Student: This nanobody covers a surface formed mainly by the N-terminal strands and a C-terminal helix of its target, a barstar (barnase inhibitor) domain-containing protein from Actinomycetes.

The target is: MIRFFDRQFAEEYETYLAVEMRGDGLHARFDDLTLSVWDDETLADFLDGLVADFRGWTGQRTWRINHLTLNAAFQSGGHVSLGWTLQRWLTRADSWQATLTTWIEAGEELAALASDVRAFVTHS

The starting binder is: QVQLVETGGGLVQPGGSLRLSCTASGFEDPNGVMHWVRQAPGKGLEWLSSIRRSGSLTSYADSVKGRFTISRDNAKNTLYLQMNSLQPDDTAVYFCARFEFIIFLGPIGYWGQGTQVTVSS

A model of the two together, with the target as the first chain:
Amino acid sequence: MIRFFDRQFAEEYETYLAVEMRGDGLHARFDDLTLSVWDDETLADFLDGLVADFRGWTGQRTWRINHLTLNAAFQSGGHVSLGWTLQRWLTRADSWQATLTTWIEAGEELAALASDVRAFVTHS
Amino acid sequence: QVQLVETGGGLVQPGGSLRLSCTASGFEDPNGVMHWVRQAPGKGLEWLSSIRRSGSLTSYADSVKGRFTISRDNAKNTLYLQMNSLQPDDTAVYFCARFEFIIFLGPIGYWGQGTQVTVSS
């Protein structure tokens, strides 16, 4: 399970939120993610790009901000593996990171995820 | 079982003040980010304000900036909205809310039942 919560619109251009990962023997949380419309690529735009390439791609596509990385790989059978990596410190050697992989169909399921993410992270 | 309960609504004259309260119970983390949202008669939901766990970061919609103040008492699991300089356009049902998004489940909102505020001469 991957949960975005404690969403707060800080200014016209920024969204603050927390991320939690829970799995068997895994619990990781980071409270101070910042999403900006001025980032090189937003999470919503990245996911829409994956939706547009529903026929597949080779290798991994990566979206990254401070503390959160999403790696997407197209798999046989029309599935996409989404590797979510949460990292406590960006530049310290004594940091932790946690990765949770989720699987999604490239068609309607991925499109629904992209739409829901855009609605959640975008100031209305 | 989670619950949000708003209180403090009522009838006030234009220019008056009112303080709303919202008590949270049953949440695993009761001190997360809280929001005030209102719905005027025949209109959609309007987000008004939010406050961070620590109380140190607040945000306001332009329509209420300078008139409304959000605050919280984490020891009491209670959220407040101080409303000053109320006008007829502020007439609405006021809700406190929390929001989250779970991958594959989608957006989830937790809402109170709301408290009515009526501004009328």
């Amino acid at each position: 399970m991957i949960r975005f919560f404690d969403r707060q619109f800080a200014e016209e251009y920024e969204t603050y939120l927390a991320v939690e990962m829970r799995g068997d023997g895994l619990h990781a949380r980071f409270d101070d993610l910042t999403l900006s419309v001025w980032d090189d690529e937003t999470l919503a735009d990245f996911l829409d790009g994956l939706v547009a390439d529903f026929r597949g791609w080779t290798g991994q596509r990566t979206w990254r901000i401070n503390h959160l990385t999403l790696n997407a790989a197209f798999q046989s059978g029309g599935h996409v593996s989404l590797g979510w990596t949460l990292q406590r410190w960006l530049t310290r050697a004594d940091s932790w990171q946690a990765t949770l992989t989720t699987w999604i169909e490239a068609g309607e399921e991925l499109a629904a995820l992209a739409s829901d993410v855009r609605a959640f992270v975008t100031h209305s | 079982q989670v619950q949000l309960v708003e209180t403090g609504g009522g009838l006030v004259q234009p220019g008056g003040s009112l303080r709303l309260s919202c008590t949270a119970s049953g949440f695993e983390d009761p001190n997360g980010v809280m929001h005030w949202v209102r719905q005027a008669p025949g209109k959609g939901l309007e987000w008004l304000s939010s406050i961070r766990r620590s109380g140190s970061l607040t945000s306001y919609a332009d329509s209420v900036k300078g008139r409304f103040t959000i605050s919280r008492d984490n020891a009491k699991n209670t959220l407040y909205l101080q409303m000053n300089s109320l006008q007829p356009d502020d007439t609405a049902v006021y809700f406190c809310a929390r929001f989250e998004f779970i991958i594959f489940l989608g957006p989830i909102g937790y809402w109170g039942q709301g408290t009515q505020v009526t501004v009328s001469s």

How do they meet?

Tutor: Structures and binding effects alike come from a computer model rather than measurement. Numbering runs sequentially along each chain, without an antibody scheme. The binder's CDR3 pairs its backbone with target I2 and F4 and leans on the helix. CDR1 reaches target D6, R7, R22 and R29, while CDR2 gathers around target Q8. Each round alters the best design so far, the parent.

Student: The first round swaps L to R at position 57 and F to L at position 101. What happens?

Tutor: Predicted binding is greatly improved, and this becomes the parent. In CDR2, R57 keeps leucine's contacts with target Q8 and Y16, adding another hydrogen bond to Q8 and a salt bridge to target D32. In CDR3, L101 still meets target F4, D116, V117 and F120 but gives up L113, which binder F104 picks up. Neither swap can be credited alone.

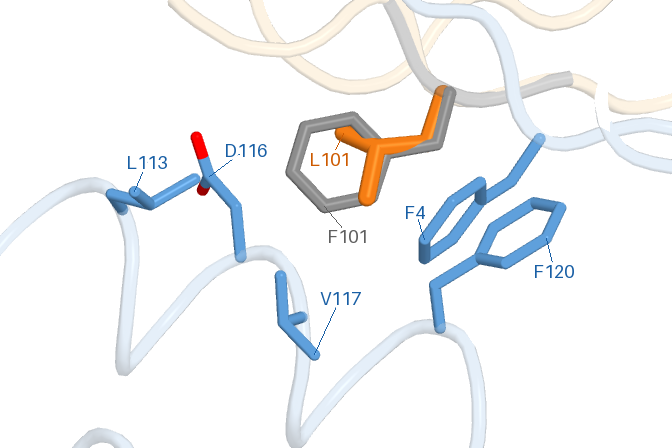
F to L at position 101 beside target F4, L113, D116, V117 and F120, with the old side chain gray, the new orange and the target's residues blue. Here and below, any dashes link polar atoms that lie close in one sampled model; the text follows the consensus of the predictions, so the two can differ.

Student: What about G to A at position 106?

Tutor: That is expected to reduce affinity sharply. Either CDR3 residue only grazes target D116, though neighboring binder P107 now rests against it. The contacts don't explain the loss; perhaps the loop needs a backbone shape that glycine adopts more easily.

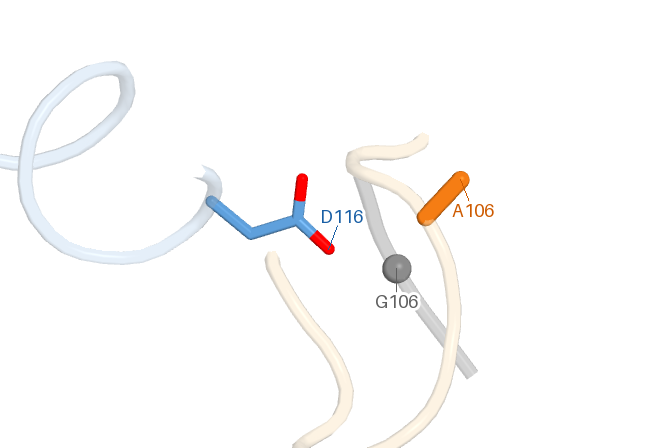
G to A at position 106, near target D116.

Student: And V to P at position 33?

Tutor: It is far inferior by the score. This CDR1 valine lies against target D6 and hydrogen-bonds to it through the backbone. Proline restricts the backbone and lacks an amide hydrogen, which might disrupt that arrangement, but the variant cannot be placed reliably.

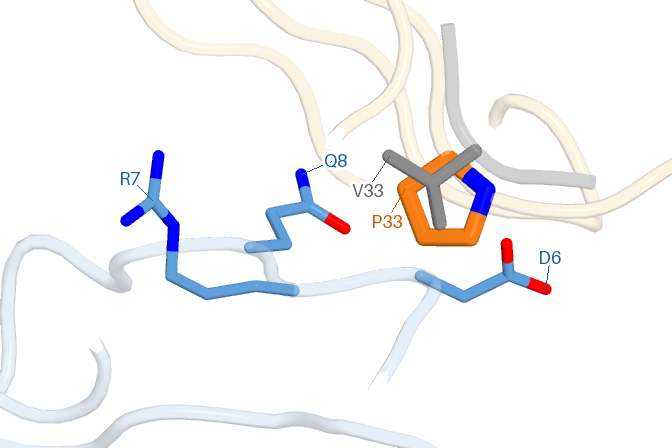
V to P at position 33, with target D6, R7 and Q8.

Student: How does R to N at position 53 fare?

Tutor: Predicted binding is essentially unchanged, so the parent stays. In CDR2, R53 forms a salt bridge with target D6 but also sits near the positive target R29. Asparagine makes no lasting contact, so losing an attraction and a repulsion together may cancel out.

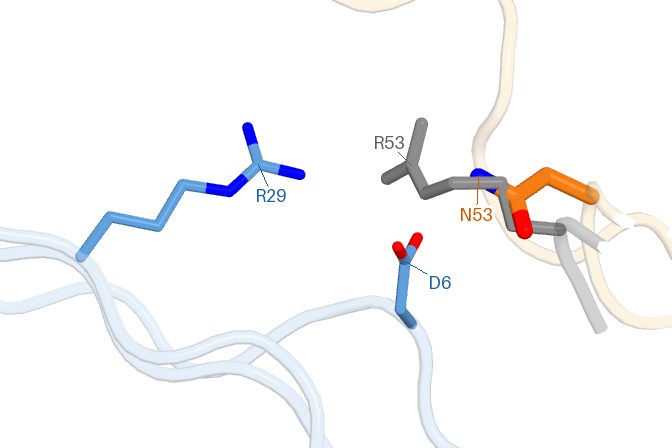
R to N at position 53, with target D6 and R29.

Student: What does F to L at position 99 do?

Tutor: Predicted binding is reduced. Both CDR3 residues merely brush target F5, D6, R7 and F120, but binder R57 loses a hydrogen bond to target Q8. The ring may support the surrounding loops indirectly.

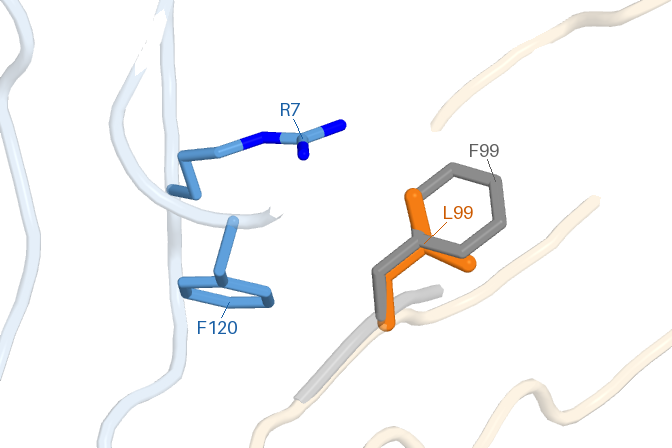
F to L at position 99, near target R7 and F120.

Student: Suppose S to T at position 50 comes with R to Y at position 52?

Tutor: This CDR2 pair is inferior by the score. T50 loses serine's hydrogen bond to target Q8. Y52 lies against Q8 and replaces the salt bridge to target D32 with a hydrogen bond. Binder H35 and R57 also lose hydrogen bonds to target R7 and Q8, respectively. Crowding around Q8 is plausible, though either swap could be responsible.

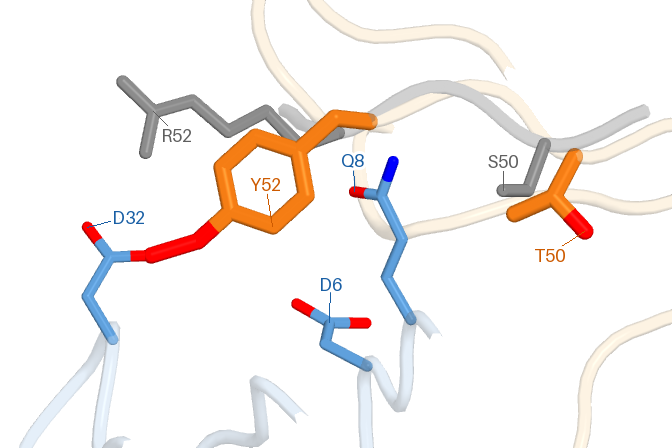
S to T at position 50 and R to Y at position 52, with target D6, Q8 and D32.

Student: And L to Y at position 101, with G to H at position 106?

Tutor: Together they are expected to reduce affinity. Y101 keeps leucine's contacts, and H106, like glycine, hardly reaches target D116. Binder P107 again settles on D116, while binder E100 loses its packing against target R3. The alanine result makes losing glycine a suspect, but this round cannot separate the swaps.

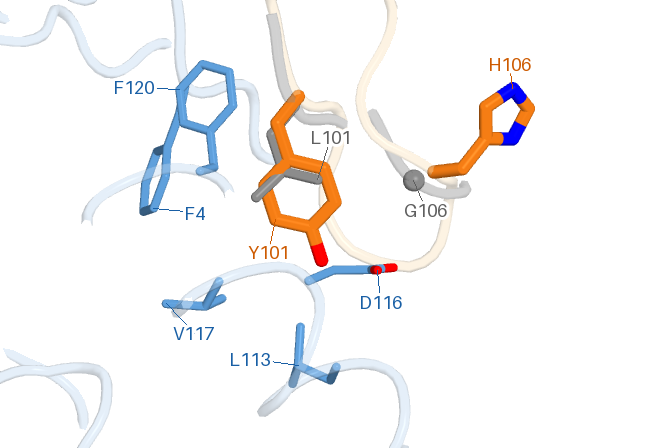
L to Y at position 101 and G to H at position 106, with target F4, L113, D116, V117 and F120.

Student: What follows from G to M at position 32?

Tutor: Predicted binding is reduced. The CDR1 glycine only skims target D6, whereas methionine lies against target F5. However, binder R57 loses a hydrogen bond to target Q8, suggesting that the added bulk shifts the fit elsewhere.

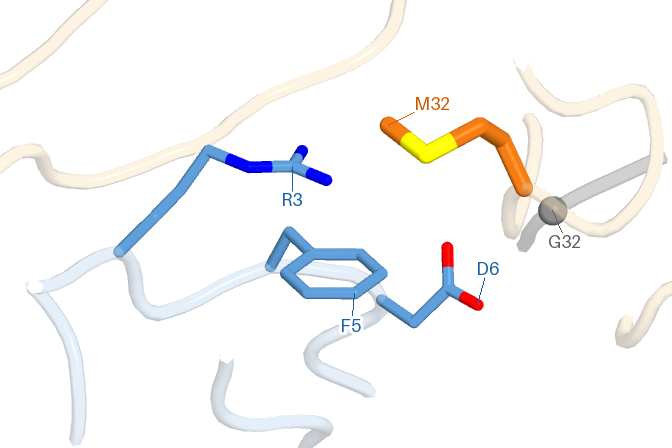
G to M at position 32, with target R3, F5 and D6.

Student: How about E to F at position 100?

Tutor: Predicted binding is greatly reduced. Both CDR3 side chains lie across target R3 and F5, but only glutamate can form the salt bridge with R3, so charge probably matters here. Binder I102 and I103 also lose packing against target R3 and F4, and binder R98 replaces R53 in pairing with target D6.

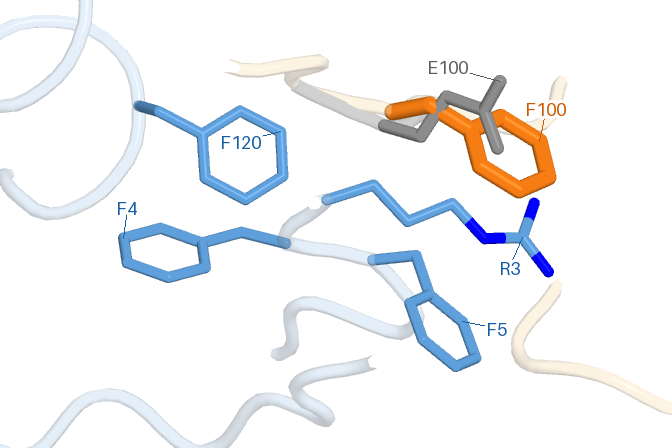
E to F at position 100, with target R3, F4, F5 and F120.

Student: What comes of G to K at position 106?

Tutor: By the score, it is far inferior. Lysine forms no salt bridge with the nearby target D116, and binder P107 once more presses on that residue. Alanine, histidine and lysine variants share this shift despite their different chemistry, which points toward an effect on loop shape.

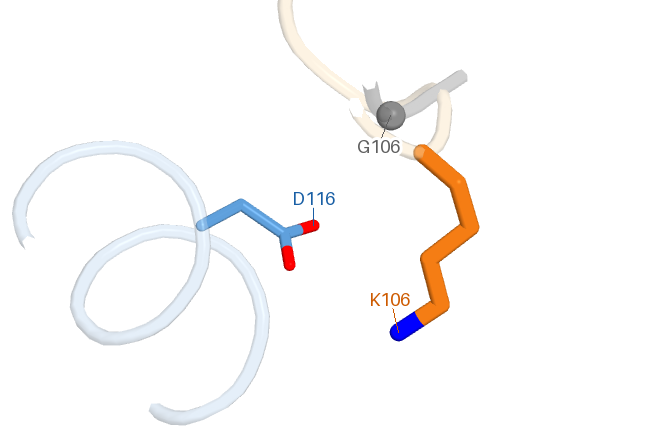
G to K at position 106, near target D116.

Student: And R to N at position 52?

Tutor: This swap is expected to enhance affinity and is carried into the new parent. The salt bridge to target D32 disappears, and asparagine only brushes target Q8, but binder V33 now nestles against Q8. A smaller side chain may ease crowding, which also fits the inferior score of the pair containing tyrosine here.

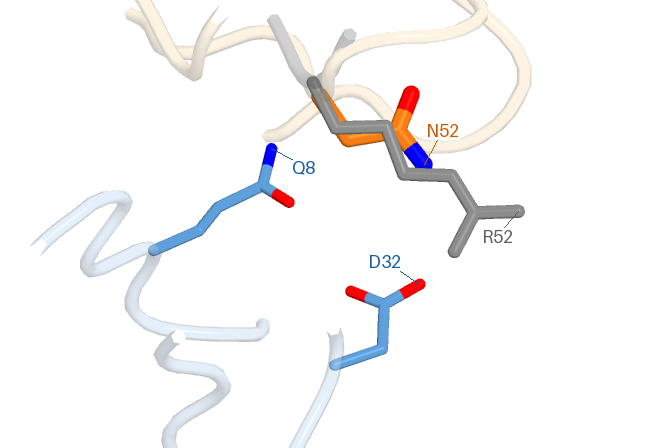
R to N at position 52, with target Q8 and D32.

Student: What about F to G at position 104?

Tutor: Predicted binding is improved, making this the parent. The CDR3 phenylalanine rests on target L82, T102, I104 and L113, while glycine scarcely reaches L113. Binder V33 also loses its packing against target Q8. These losses don't explain the gain; glycine may let the loop sit with less strain.

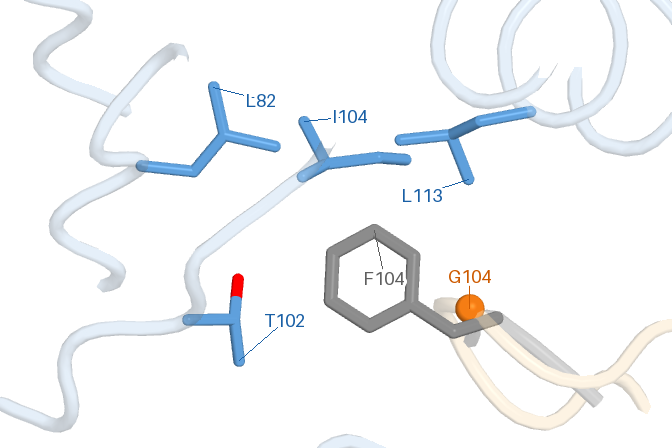
F to G at position 104, with target L82, T102, I104 and L113.

Student: How does I to V at position 51 compare?

Tutor: It is about level by the score and is not kept. Either CDR2 residue has only glancing contact with target Q8. Binder S59 gains a hydrogen bond to the backbone of target F9, without evident benefit.

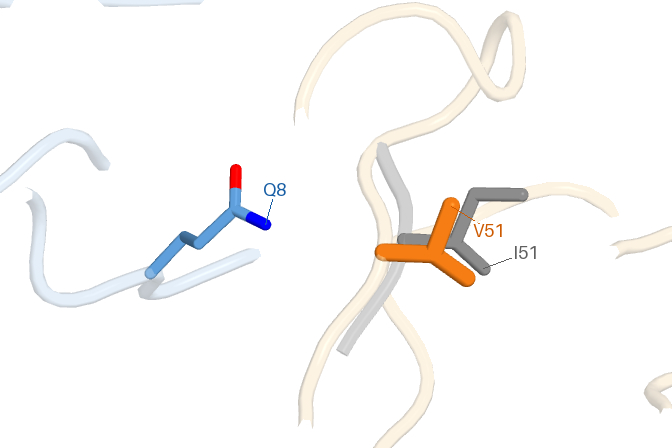
I to V at position 51, near target Q8.

Student: What happens with L to H at position 101?

Tutor: A large reduction in affinity is expected. Histidine preserves the backbone hydrogen bond with target F4 and the helix contacts at D116, V117 and F120, but loses leucine's packing against F4. This largely hydrophobic site probably suits a polar imidazole ring poorly.

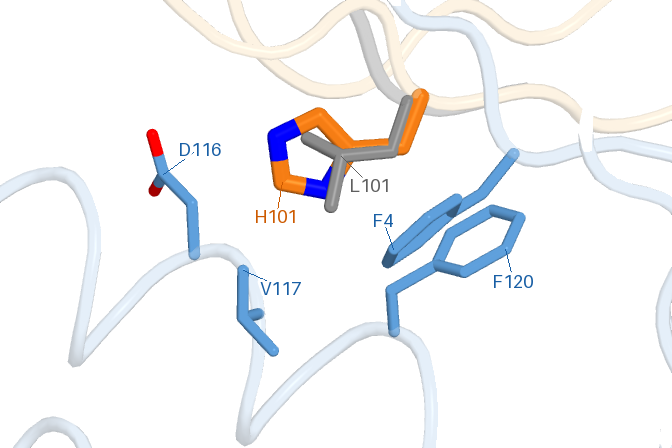
L to H at position 101, with target F4, D116, V117 and F120.

Student: And V to A at position 33?

Tutor: Predicted binding is strongly reduced. Alanine retains valine's hydrogen bond and packing with target D6, and binder S59 and F99 even gain contacts with target F9 and R7. That leaves the loss unexplained, though alanine may fill the space too loosely.

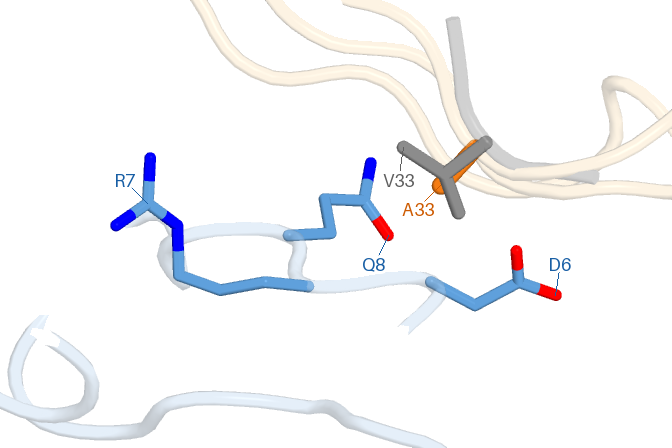
V to A at position 33, with target D6, R7 and Q8.

Student: What about V to I at position 33?

Tutor: It is far inferior to the parent by the score. Isoleucine keeps the contacts with target D6 and adds packing against target Q8, so no lost contact accounts for it. Taken with proline and alanine, this suggests a space closely matched to valine's size and shape.

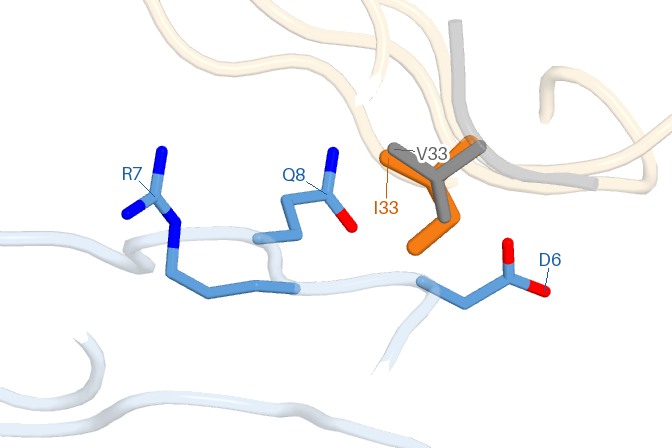
V to I at position 33, with target D6, R7 and Q8.

Student: Which design ranks highest overall?

Tutor: The one carrying R to N at position 52, L to R at position 57, F to L at position 101 and F to G at position 104. Its predicted binding is greatly improved over the start, and its interface is modelled with confidence.

Its sequence is: QVQLVETGGGLVQPGGSLRLSCTASGFEDPNGVMHWVRQAPGKGLEWLSSINRSGSRTSYADSVKGRFTISRDNAKNTLYLQMNSLQPDDTAVYFCARFELIIGLGPIGYWGQGTQVTVSS

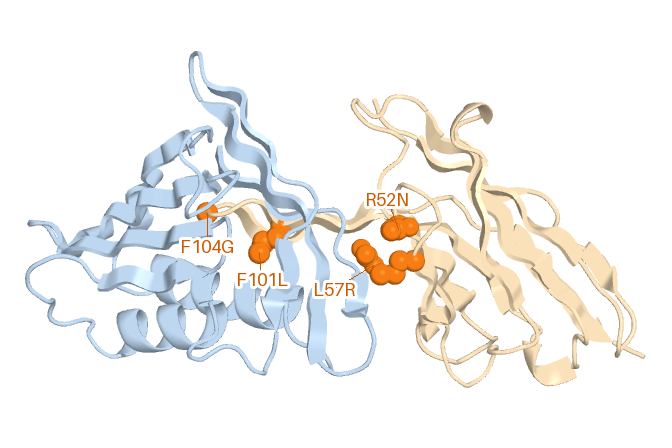
The whole final complex, with the target pale blue, the binder pale orange and side chains that differ from the start as orange spheres.

Student: So what does this target want from a binder?

Tutor: The predictions favor a CDR3 that pairs with the target's first strand through the backbones of positions 101 and 103. Binder E100 supplies a negative charge for target R3, L101 a hydrophobic side chain between target F4 and the helix, and I103 another against target I2, F4, W84 and L113.

In CDR1, they favor valine at 33 against target D6, while the untested binder E28 and D29 pair with target R22 and R29. Binder H35, S50 and R57 supply hydrogen bonds around target R7 and Q8, although R57's salt bridge to target D32 is absent from the final model.

They also favor a compact asparagine at binder position 52, phenylalanine at 99, and glycine at 104 and 106. They argue against replacing V33, adding bulk at 32, removing the charge at 100, placing histidine at 101 or crowding target Q8, even when a swap adds contacts.